# Reading a minibinder's interface with V-type ATP synthase subunit D

Target, V-type ATP synthase subunit D from the Terrabacteria group: MSTSQINPTRMELQRLREKLATTTRGHKLLKDKQDELIHEFIPLLPEYRALREKVESALHATLSRYQFACVKMSKEAINDHINDSVTKHELRAKFDRVMGVVIPKLEAKAEVQDINYDLLTTTSAFDDLIRAIQDLFALLIELANLESTIKILVAEIEKSKRRVNAIENIVIKEIEEQIRIIRMKLTDLERSNTIRMMKSKEIIIEKKLNENK

Starting design, a 72-residue minibinder: MRELTLEERAERIERAVREAAEEAVERGEPVTWSGAQRAARRANPDDALVSLLGNAIFFSELFVNDPEFRRR

The two are predicted to dock like this:
Amino acid sequence: MSTSQINPTRMELQRLREKLATTTRGHKLLKDKQDELIHEFIPLLPEYRALREKVESALHATLSRYQFACVKMSKEAINDHINDSVTKHELRAKFDRVMGVVIPKLEAKAEVQDINYDLLTTTSAFDDLIRAIQDLFALLIELANLESTIKILVAEIEKSKRRVNAIENIVIKEIEEQIRIIRMKLTDLERSNTIRMMKSKEIIIEKKLNENK
Amino acid sequence: MRELTLEERAERIERAVREAAEEAVERGEPVTWSGAQRAARRANPDDALVSLLGNAIFFSELFVNDPEFRRR
């Protein structure tokens, strides 16, 4: 039977093995979180690109509507009517979670649009302009939310990458080296014990041979 | 008095929107769209569309980039 005994060196080996197991589980959890964050992040890039195209298109439409309105109305009239006709929006922050990461989002709660300007005294060009502005505003809010989500996820991925790298390349390596060293010392001790046992058997055998003579 | 370039107008609007937000935070009041819009209009009274679009851009950037303003 192996001389399994409690001593500081054997206790230290067990402590290091438990530390390695705990550290390895933590590493895997962080690595899994990193992989999941990347999986959530990657589809957002084409979505962002598409949304920017929508915003650019809406901006072009708004500028075209503005130019057309300026043919029908003075710039001063447009300014006055924009002030009278702007839909009041409440912007509220709400918070979503992605893999435990809290992401703030702007939510526009649309109140019933109050159309108080006299439709008989304004042109249809102005109505088209107001609708274009409302469309553009909604898209800008969506873009801000998507940019916020992307920035937060990138920061969390980078944080996770640094932690994973430190654990993988430094902490685990150090524990494994400490285990290797202690195992080598225990092996040397077992080799020495085996030699002492063989010498003890030689002495016993010599005693038995002398007794039979 | 020469007419301002779009870039000069944007700089005025950005500064006004940021200052309005900072004043609201200092007073312990919510940072609001309407407050920022009033500031943008004062900074660029000549063109309601540019003031509106500038505020939309810069107010959204404050929300995205500054957690202090998001709490409101």
């Amino acid at each position: 039977m192996s001389t399994s005994q409690i001593n500081p060196t054997r206790m230290e080996l067990q402590r290091l093995r438990e530390k390695l197991a705990t550290t390895t589980r933590g590493h895997k959890l962080l690595k899994d979180k990193q992989d999941e964050l990347i999986h959530e992040f990657i589809p957002l890039l084409p979505e962002y690109r598409a949304l920017r195209e929508k915003v650019e298109s809406a901006l072009h439409a708004t500028l075209s509507r503005y130019q057309f309105a300026c043919v029908k109305m003075s710039k001063e009239a447009i300014n006055d009517h924009i002030n009278d006709s702007v839909t009041k929006h409440e912007l509220r922050a709400k918070f979503d979670r992605v893999m435990g990461v809290v992401i703030p989002k702007l939510e526009a709660k649309a109140e019933v649009q109050d159309i108080n300007y006299d439709l008989l005294t304004t042109t249809s060009a102005f109505d088209d302009l107001i609708r274009a502005i409302q469309d553009l505003f909604a898209l800008l809010i969506e873009l801000a939310n998507l940019e916020s989500t992307i920035k937060i996820l990138v920061a969390e991925i980078e944080k996770s990458k640094r932690r994973v790298n430190a654990i993988e390349n430094i902490v685990i390596k150090e524990i494994e080296e400490q285990i290797r060293i202690i195992r080598m010392k225990l092996t040397d001790l077992e080799r020495s014990n085996t030699i002492r046992m063989m010498k003890s058997k030689e002495i016993i055998i010599e005693k038995k041979l002398n007794e039979n003579k | 008095m020469r007419e301002l370039t779009l870039e000069e107008r944007a700089e005025r609007i950005e500064r006004a929107v940021r200052e309005a937000a900072e004043e609201a935070v200092e007073r312990g009041e919510p940072v609001t769209w309407s407050g920022a819009q009033r500031a943008a209009r004062r900074a660029n009274p000549d063109d309601a569309l540019v003031s509106l679009l500038g505020n939309a851009i810069f107010f959204s950037e404050l929300f995205v980039n500054d957690p202090e303003f998001r709490r409101r």

The target site combines helices (including Tyr66, Asn79, Ile82, Asn83, Ile133, Phe137 and Ala144), strands (Leu91 to Phe95 and Pro104 to Leu106) and a loop from Val86 to Glu90. All structures and binding outcomes here are computational estimates, and none has been measured. Every change is made in the binder, on the best design so far.

## Helix 2 and its neighbours

Q: The starting design has no reliable pose, so its Arg41 (helix 2) and Arg70 (helix 4) have no assignable contacts. Is R41Y with R70F a predicted gain, loss or wash?

A: A large gain, and both changes are carried forward. Tyr41 hydrogen-bonds to target Asn79 and rests against it and Asn83. Phe70 lies on target Leu91, Arg92, Ala93 and Leu106, pairing backbones with Ala93. That largely nonpolar patch plausibly suits a ring better than a charge, though the credit belongs to the pair.

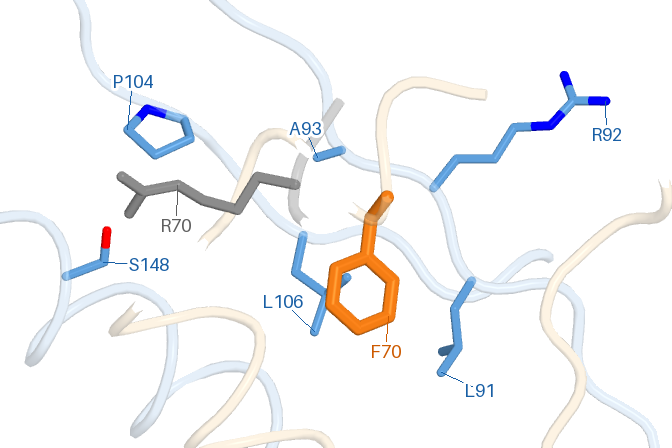
R70F near target Leu91, Arg92, Ala93 and Leu106, with the old side chain gray, the new one orange and target residues blue. These views use one predicted model apiece and draw its polar contacts as dashes; a bond that most other predictions lack is treated as absent in the text.

Q: Binder Leu52, in helix 3, touches target Ile82 and Ile133. How does predicted binding shift, if at all, with L52H?

A: It shifts sharply downward. His52 meets target Val86 and Ile133 but leaves Ile82, and helix 2 loses contacts with target Thr87 and Asn83. In this design, histidine may be hard to fit without disturbing the neighbouring helix.

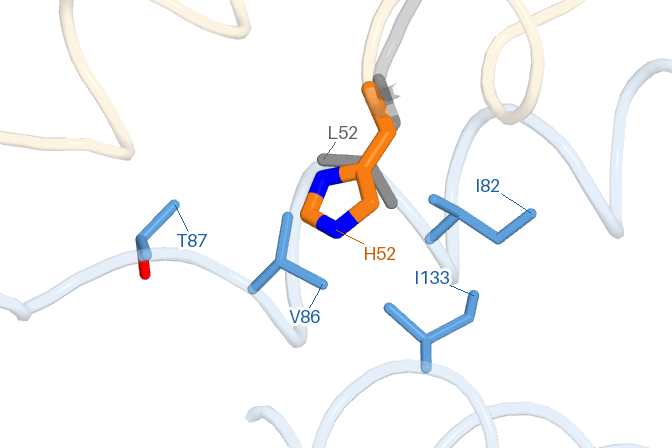
L52H with target Ile82, Val86, Thr87 and Ile133.

Q: Binder Trp33 covers target Thr87, His89, Leu91 and Phe137; Ser34 touches Thr87 and bonds to its backbone; Val50, in helix 3, has no lasting target contact. Are W33L, S34R and V50L together predicted to be harmful or helpful?

A: Helpful, and all three are kept. Leu33 retains target His89 and Leu91, Arg34 touches Thr87, and Leu50 stays off the target. Binder Leu49 gains target Thr62 and Leu63, while Pro30 and Asp47 lose contacts. A smaller residue at 33 may let the binder settle differently, but no change is isolated.

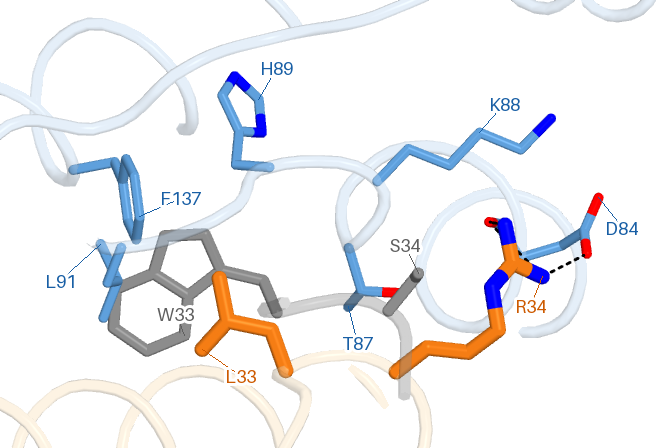
W33L and S34R with target Thr87, His89, Leu91 and Phe137.

Q: Binder Leu33 touches target His89 and Leu91, Arg34 touches Thr87, and Glu68, in helix 4, touches Phe95. Would the L33F, R34Y and E68R mutant be expected to bind less well than the best design so far?

A: Yes, much less well. Phe33 reaches target Val86, Leu91 and Phe137, Tyr34 stays on Thr87, and Arg68 drifts off the target. Binder Gln37 and Tyr41 lose their hydrogen bonds to target Asn83 and Asn79, suggesting that the new rings may displace helix 2.

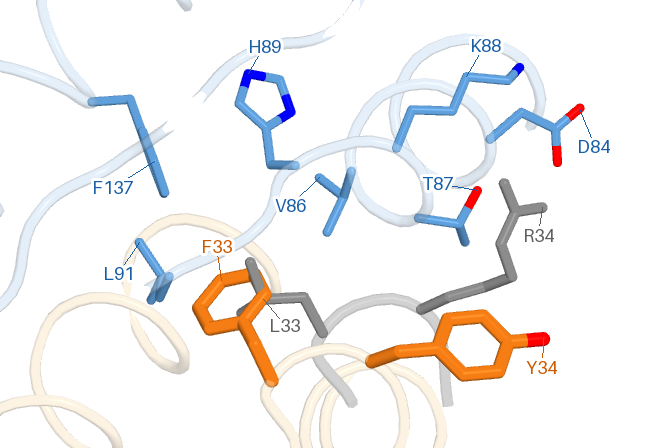
L33F and R34Y with target Val86, Thr87, Leu91 and Phe137.

## Along helix 3

Q: Binder Gln37 hydrogen-bonds to target Asn83, while Leu49 sits among target Thr62, Leu63, Tyr66 and Ile133. How does Q37L with L49F compare with the best design so far in predicted affinity?

A: It falls far short and has no dependable pose. Leucine cannot make glutamine's side-chain hydrogen bond, and phenylalanine may crowd the pocket. Either or both could be responsible.

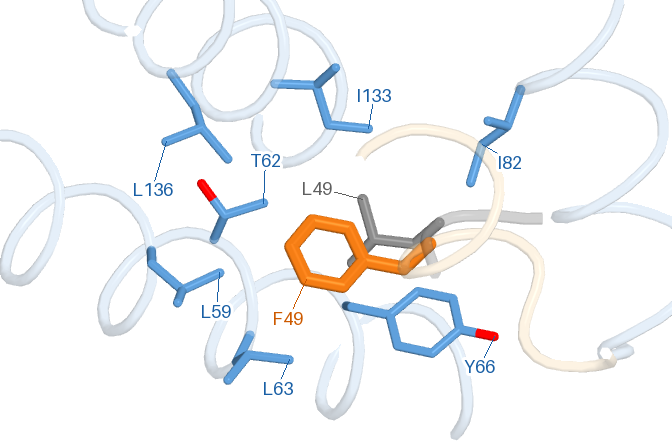
L49F with target Thr62, Leu63, Tyr66 and Ile133.

Q: Binder Phe63 spans target Pro104, Lys105, Leu106, Ala144, Asn145 and Ser148. Does F63L improve predicted binding?

A: No, it makes it much worse. Leu63 loses target Lys105 and Asn145, and nearby binder Val64 and Pro67 lose target Ala144 and Phe95. Phenylalanine's flat ring probably fills this space between strand and helix in a way leucine cannot.

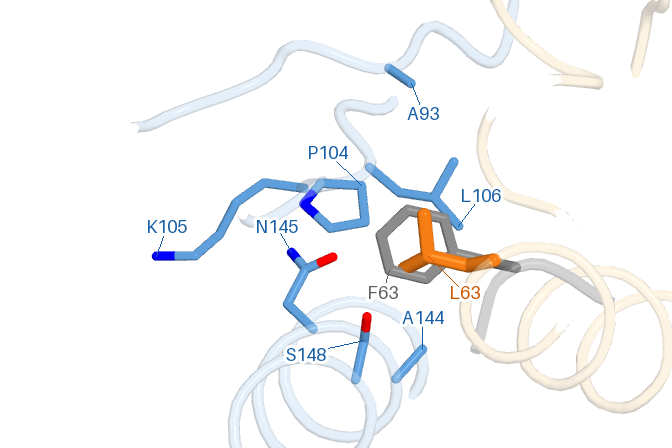
F63L with target Pro104, Lys105, Leu106, Ala144, Asn145 and Ser148.

Q: Binder Phe59 rests on target Leu91, and Phe63 bridges the target's Pro104 strand and Ala144 helix. Is F59M with F63Y a gain, loss or wash in the model?

A: A large loss. Met59 only grazes target Leu91. Tyr63 hydrogen-bonds to target Asn145 and the backbones of Pro104 and Leu106, but loses Lys105. Those bonds may not repay the cost of burying a hydroxyl, although the thinner contact at 59 could also be responsible.

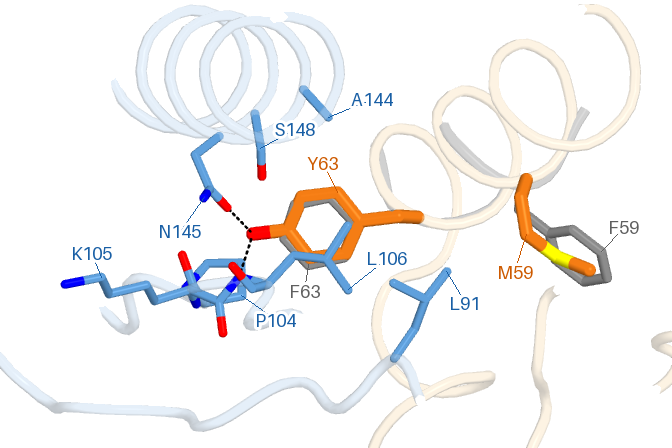
F63Y and F59M with target Leu91, Pro104, Leu106 and Asn145.

Q: Binder Leu49 nestles against target Thr62, Leu63, Tyr66 and Ile133. Which way, if any, does L49N move predicted binding?

A: Steeply downward, leaving no trustworthy pose. Asparagine is close to leucine in size, so the likely problem is a polar amide in a mostly hydrophobic pocket.

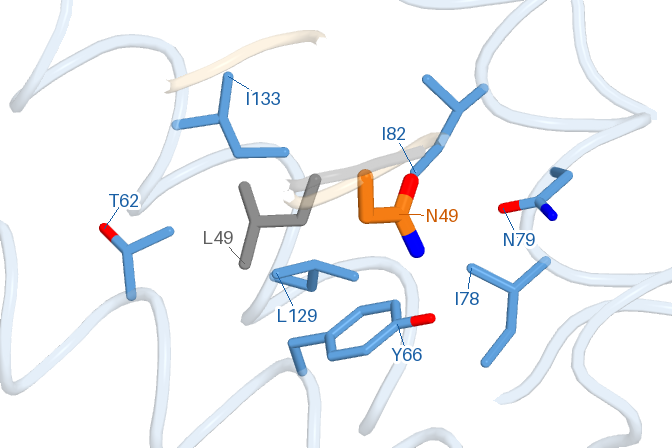
L49N with target Thr62, Tyr66, Ile82 and Ile133.

Q: On neighbouring helix 2, binder Gln37 leans on target Asn83 and hydrogen-bonds to it. Is Q37R expected to harm or help the complex?

A: It harms it greatly, and the model finds no convincing placement. Arginine can donate hydrogen bonds, but it is longer and charged. The spot seems to suit glutamine's particular reach and neutral amide.

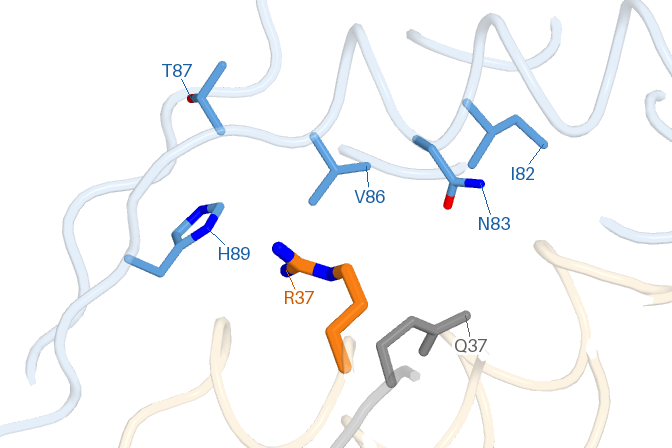
Q37R with target Ile82, Asn83 and Val86.

Q: Binder Leu49 contacts target Thr62, Leu63, Tyr66 and Ile133, and Val64 contacts Ala144, Glu147 and Ser148. Would L49F with V64A be predicted to bind less well than the best design so far?

A: Yes, less well. Phe49 keeps leucine's partners and adds target Ile82, while Ala64 retains only Glu147. The pocket can therefore hold a ring in the model, which casts suspicion on Q37L in the earlier pairing. Here the loss could come from either extra bulk at 49 or reduced packing at 64.

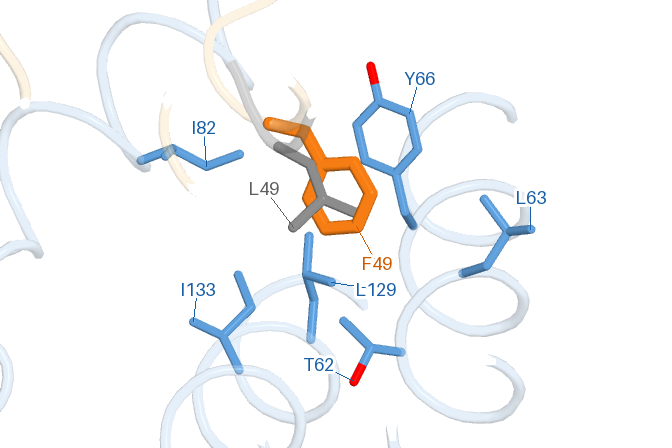
L49F with target Thr62, Leu63, Tyr66, Ile82 and Ile133.

## Around helix 4 and the target's strands

Q: Binder Phe70 lies across target Leu91, Arg92, Ala93 and Leu106, with a backbone bond to Ala93. How does F70V compare with the best design so far in computed affinity?

A: It falls far short, with no reliable pose. Valine is hydrophobic too, but is probably too short to cover this strand surface.

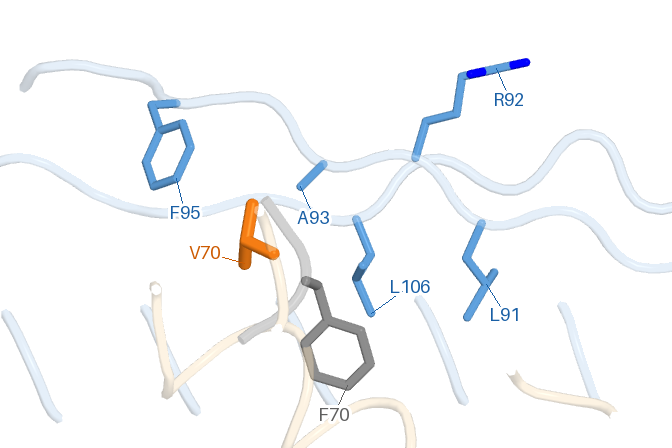
F70V with target Leu91, Arg92, Ala93 and Leu106.

Q: Binder Ala48 touches target Asn79 and Ile82, bonding to Asn79 through its backbone; Phe63 sits between target Pro104 and Ala144; Glu68 touches Phe95. Do A48Q, F63Y and E68D together improve predicted binding?

A: No, they make it far worse, and the pose becomes uncertain. Glutamine may not fit alanine's close approach, and Tyr63 again brings a hydroxyl, but the three effects cannot be separated.

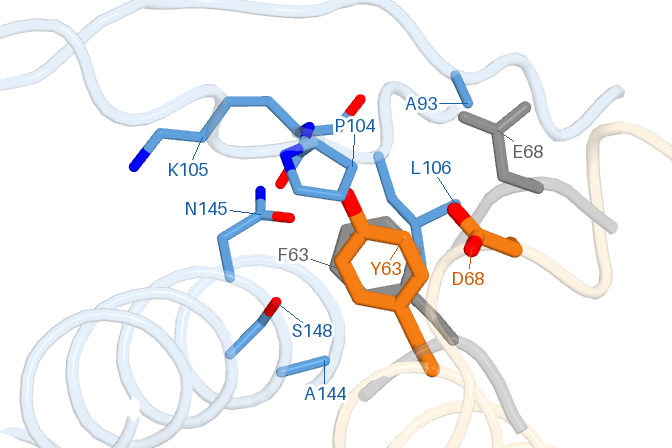
F63Y and E68D, with target Pro104, Leu106, Ala144 and Asn145 drawn.

Q: Binder Glu68 rests against target Phe95. Is E68G a predicted gain, loss or wash?

A: A wash, so Glu68 stays. Gly68 hardly reaches target Phe95, and a few contacts shift elsewhere. This side chain appears to contribute little, which points toward the other changes in the earlier mutants involving position 68.

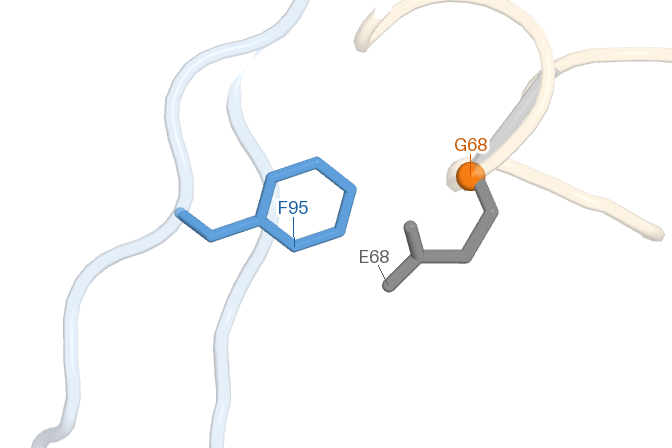
E68G beside target Phe95.

Q: Binder Asp46, in a loop, bonds through its backbone to target Lys75, and Arg71, in helix 4, touches Phe95. How does modelled binding shift with D46S and R71H?

A: It shifts downward. Ser46 and His71 keep those same contacts, and others appear elsewhere, so the contacts do not explain the loss.

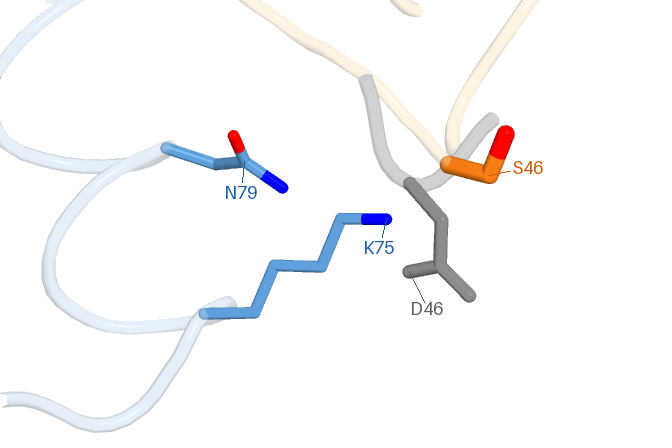
D46S with target Lys75 and Asn79.

Q: Binder Tyr41 hydrogen-bonds to target Asn79, and Phe70 covers the patch around Leu91 and Leu106. Are Y41R and F70R together predicted to be harmful or helpful?

A: Very harmful. With the starting arginines restored, the binder again lacks a dependable pose. The changes at 33, 34 and 50 apparently cannot stand in for the aromatic pair.

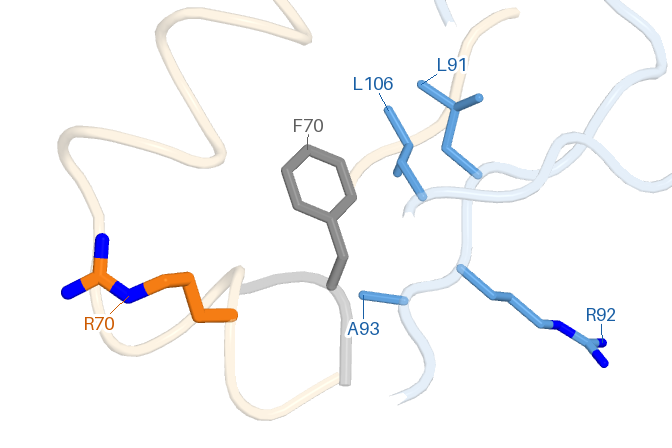
F70R, laid onto the earlier design's pose, with target Leu91, Arg92, Ala93 and Leu106.

## Across the centre of the site

Q: Binder Leu52 now touches target Ile82 and Val86. Would L52H be expected to bind less well than the best design so far?

A: No, it is predicted to bind better, and His52 is kept. It holds both partners, while binder Pro30, Thr32 and Leu33 gain target Glu90, Lys88 and Phe137, and a few other contacts lapse. This change fared badly before W33L, S34R and V50L arrived. Perhaps replacing the bulky tryptophan makes room for histidine, though that is not tested separately.

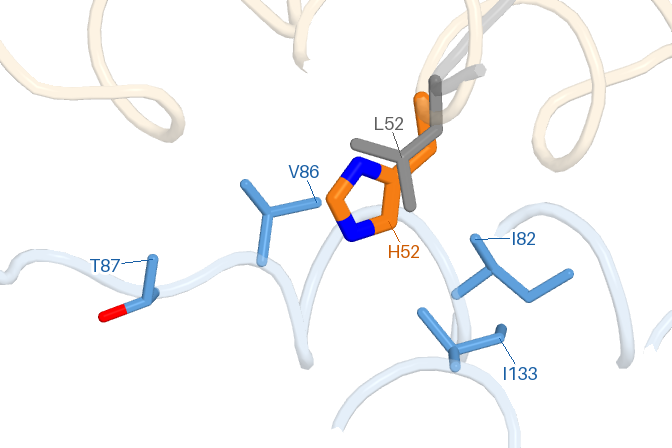
L52H with target Ile82, Val86, Thr87 and Ile133.

Q: Binder Gln37 hydrogen-bonds to target Asn83 and touches Val86, while Phe63 contacts Ala93, Pro104 to Leu106, Ala144, Asn145 and Ser148. How does Q37H with F63M compare with the best design so far in predicted affinity?

A: It falls far short. His37 touches target Asn83 and Val86 without the hydrogen bond. Met63 keeps Pro104 to Leu106 but loses Ala93 and the target helix. Both losses plausibly matter, given the earlier single changes at these positions.

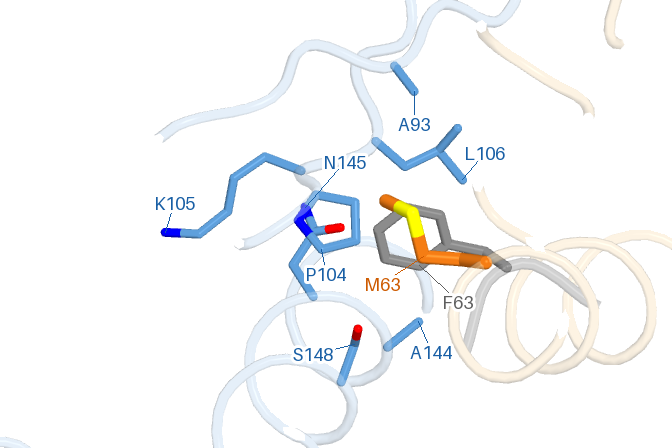
F63M with target Ala93, Pro104, Leu106, Ala144 and Ser148.

Q: Binder Pro67, in helix 4, touches target Phe95 and Pro104. Does P67I improve computed binding?

A: No, it makes it worse. Ile67 keeps both partners and binder His52 gains a hydrogen bond to target Asn83, but Pro30, Thr32 and Leu33 lose their recent gains. Proline's rigid backbone may help position the binder, though the local contacts do not show this.

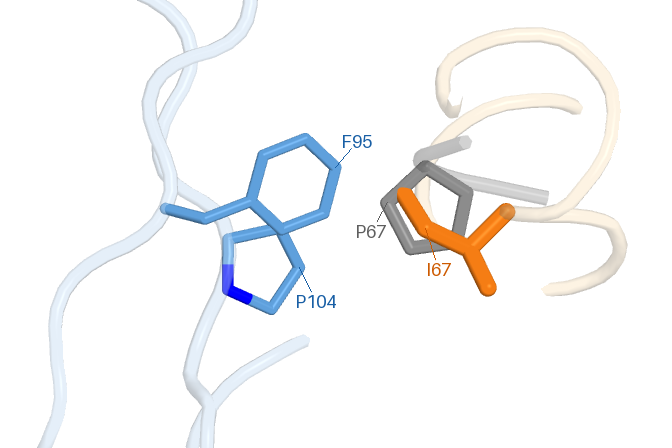
P67I with target Phe95 and Pro104.

## What this target wants

The best design overall carries W33L, S34R, R41Y, V50L, L52H and R70F. It is predicted to bind far better than the start, with a confidently modelled interface.

Final design: MRELTLEERAERIERAVREAAEEAVERGEPVTLRGAQRAAYRANPDDALLSHLGNAIFFSELFVNDPEFFRR

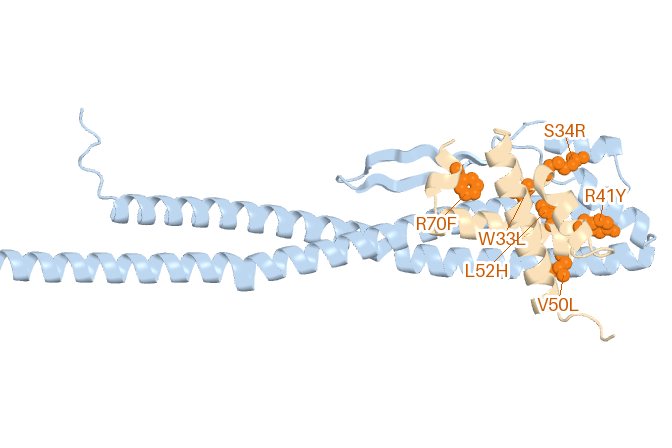
The whole final complex, with the target pale blue, the binder pale orange and side chains that differ from the start as orange spheres.

The predictions favor phenylalanine at binder positions 63 and 70, the first bridging the target's Pro104 strand and Ala144 helix, the second covering Leu91, Ala93 and Leu106. They also favor leucine at 49, against target Tyr66 and Ile133, and neutral hydrogen-bonding side chains on helix 2: Gln37 for target Asn83 and Tyr41 for Asn79.

Near the target loop, the favored combination is binder Leu33, Arg34 and His52, with histidine helping only after the changes at 33, 34 and 50. Arg34 bonds to the backbones of target Asp84 and Val86, despite the nearby like charge of Lys88. Binder Pro67 is worth keeping, whereas the side chain at 68 seems dispensable.

The predictions argue against smaller or charged residues at 70, replacing Phe63 or Gln37, and a polar amide at 49. Extra contacts or hydrogen bonds alone are no sign of better predicted binding.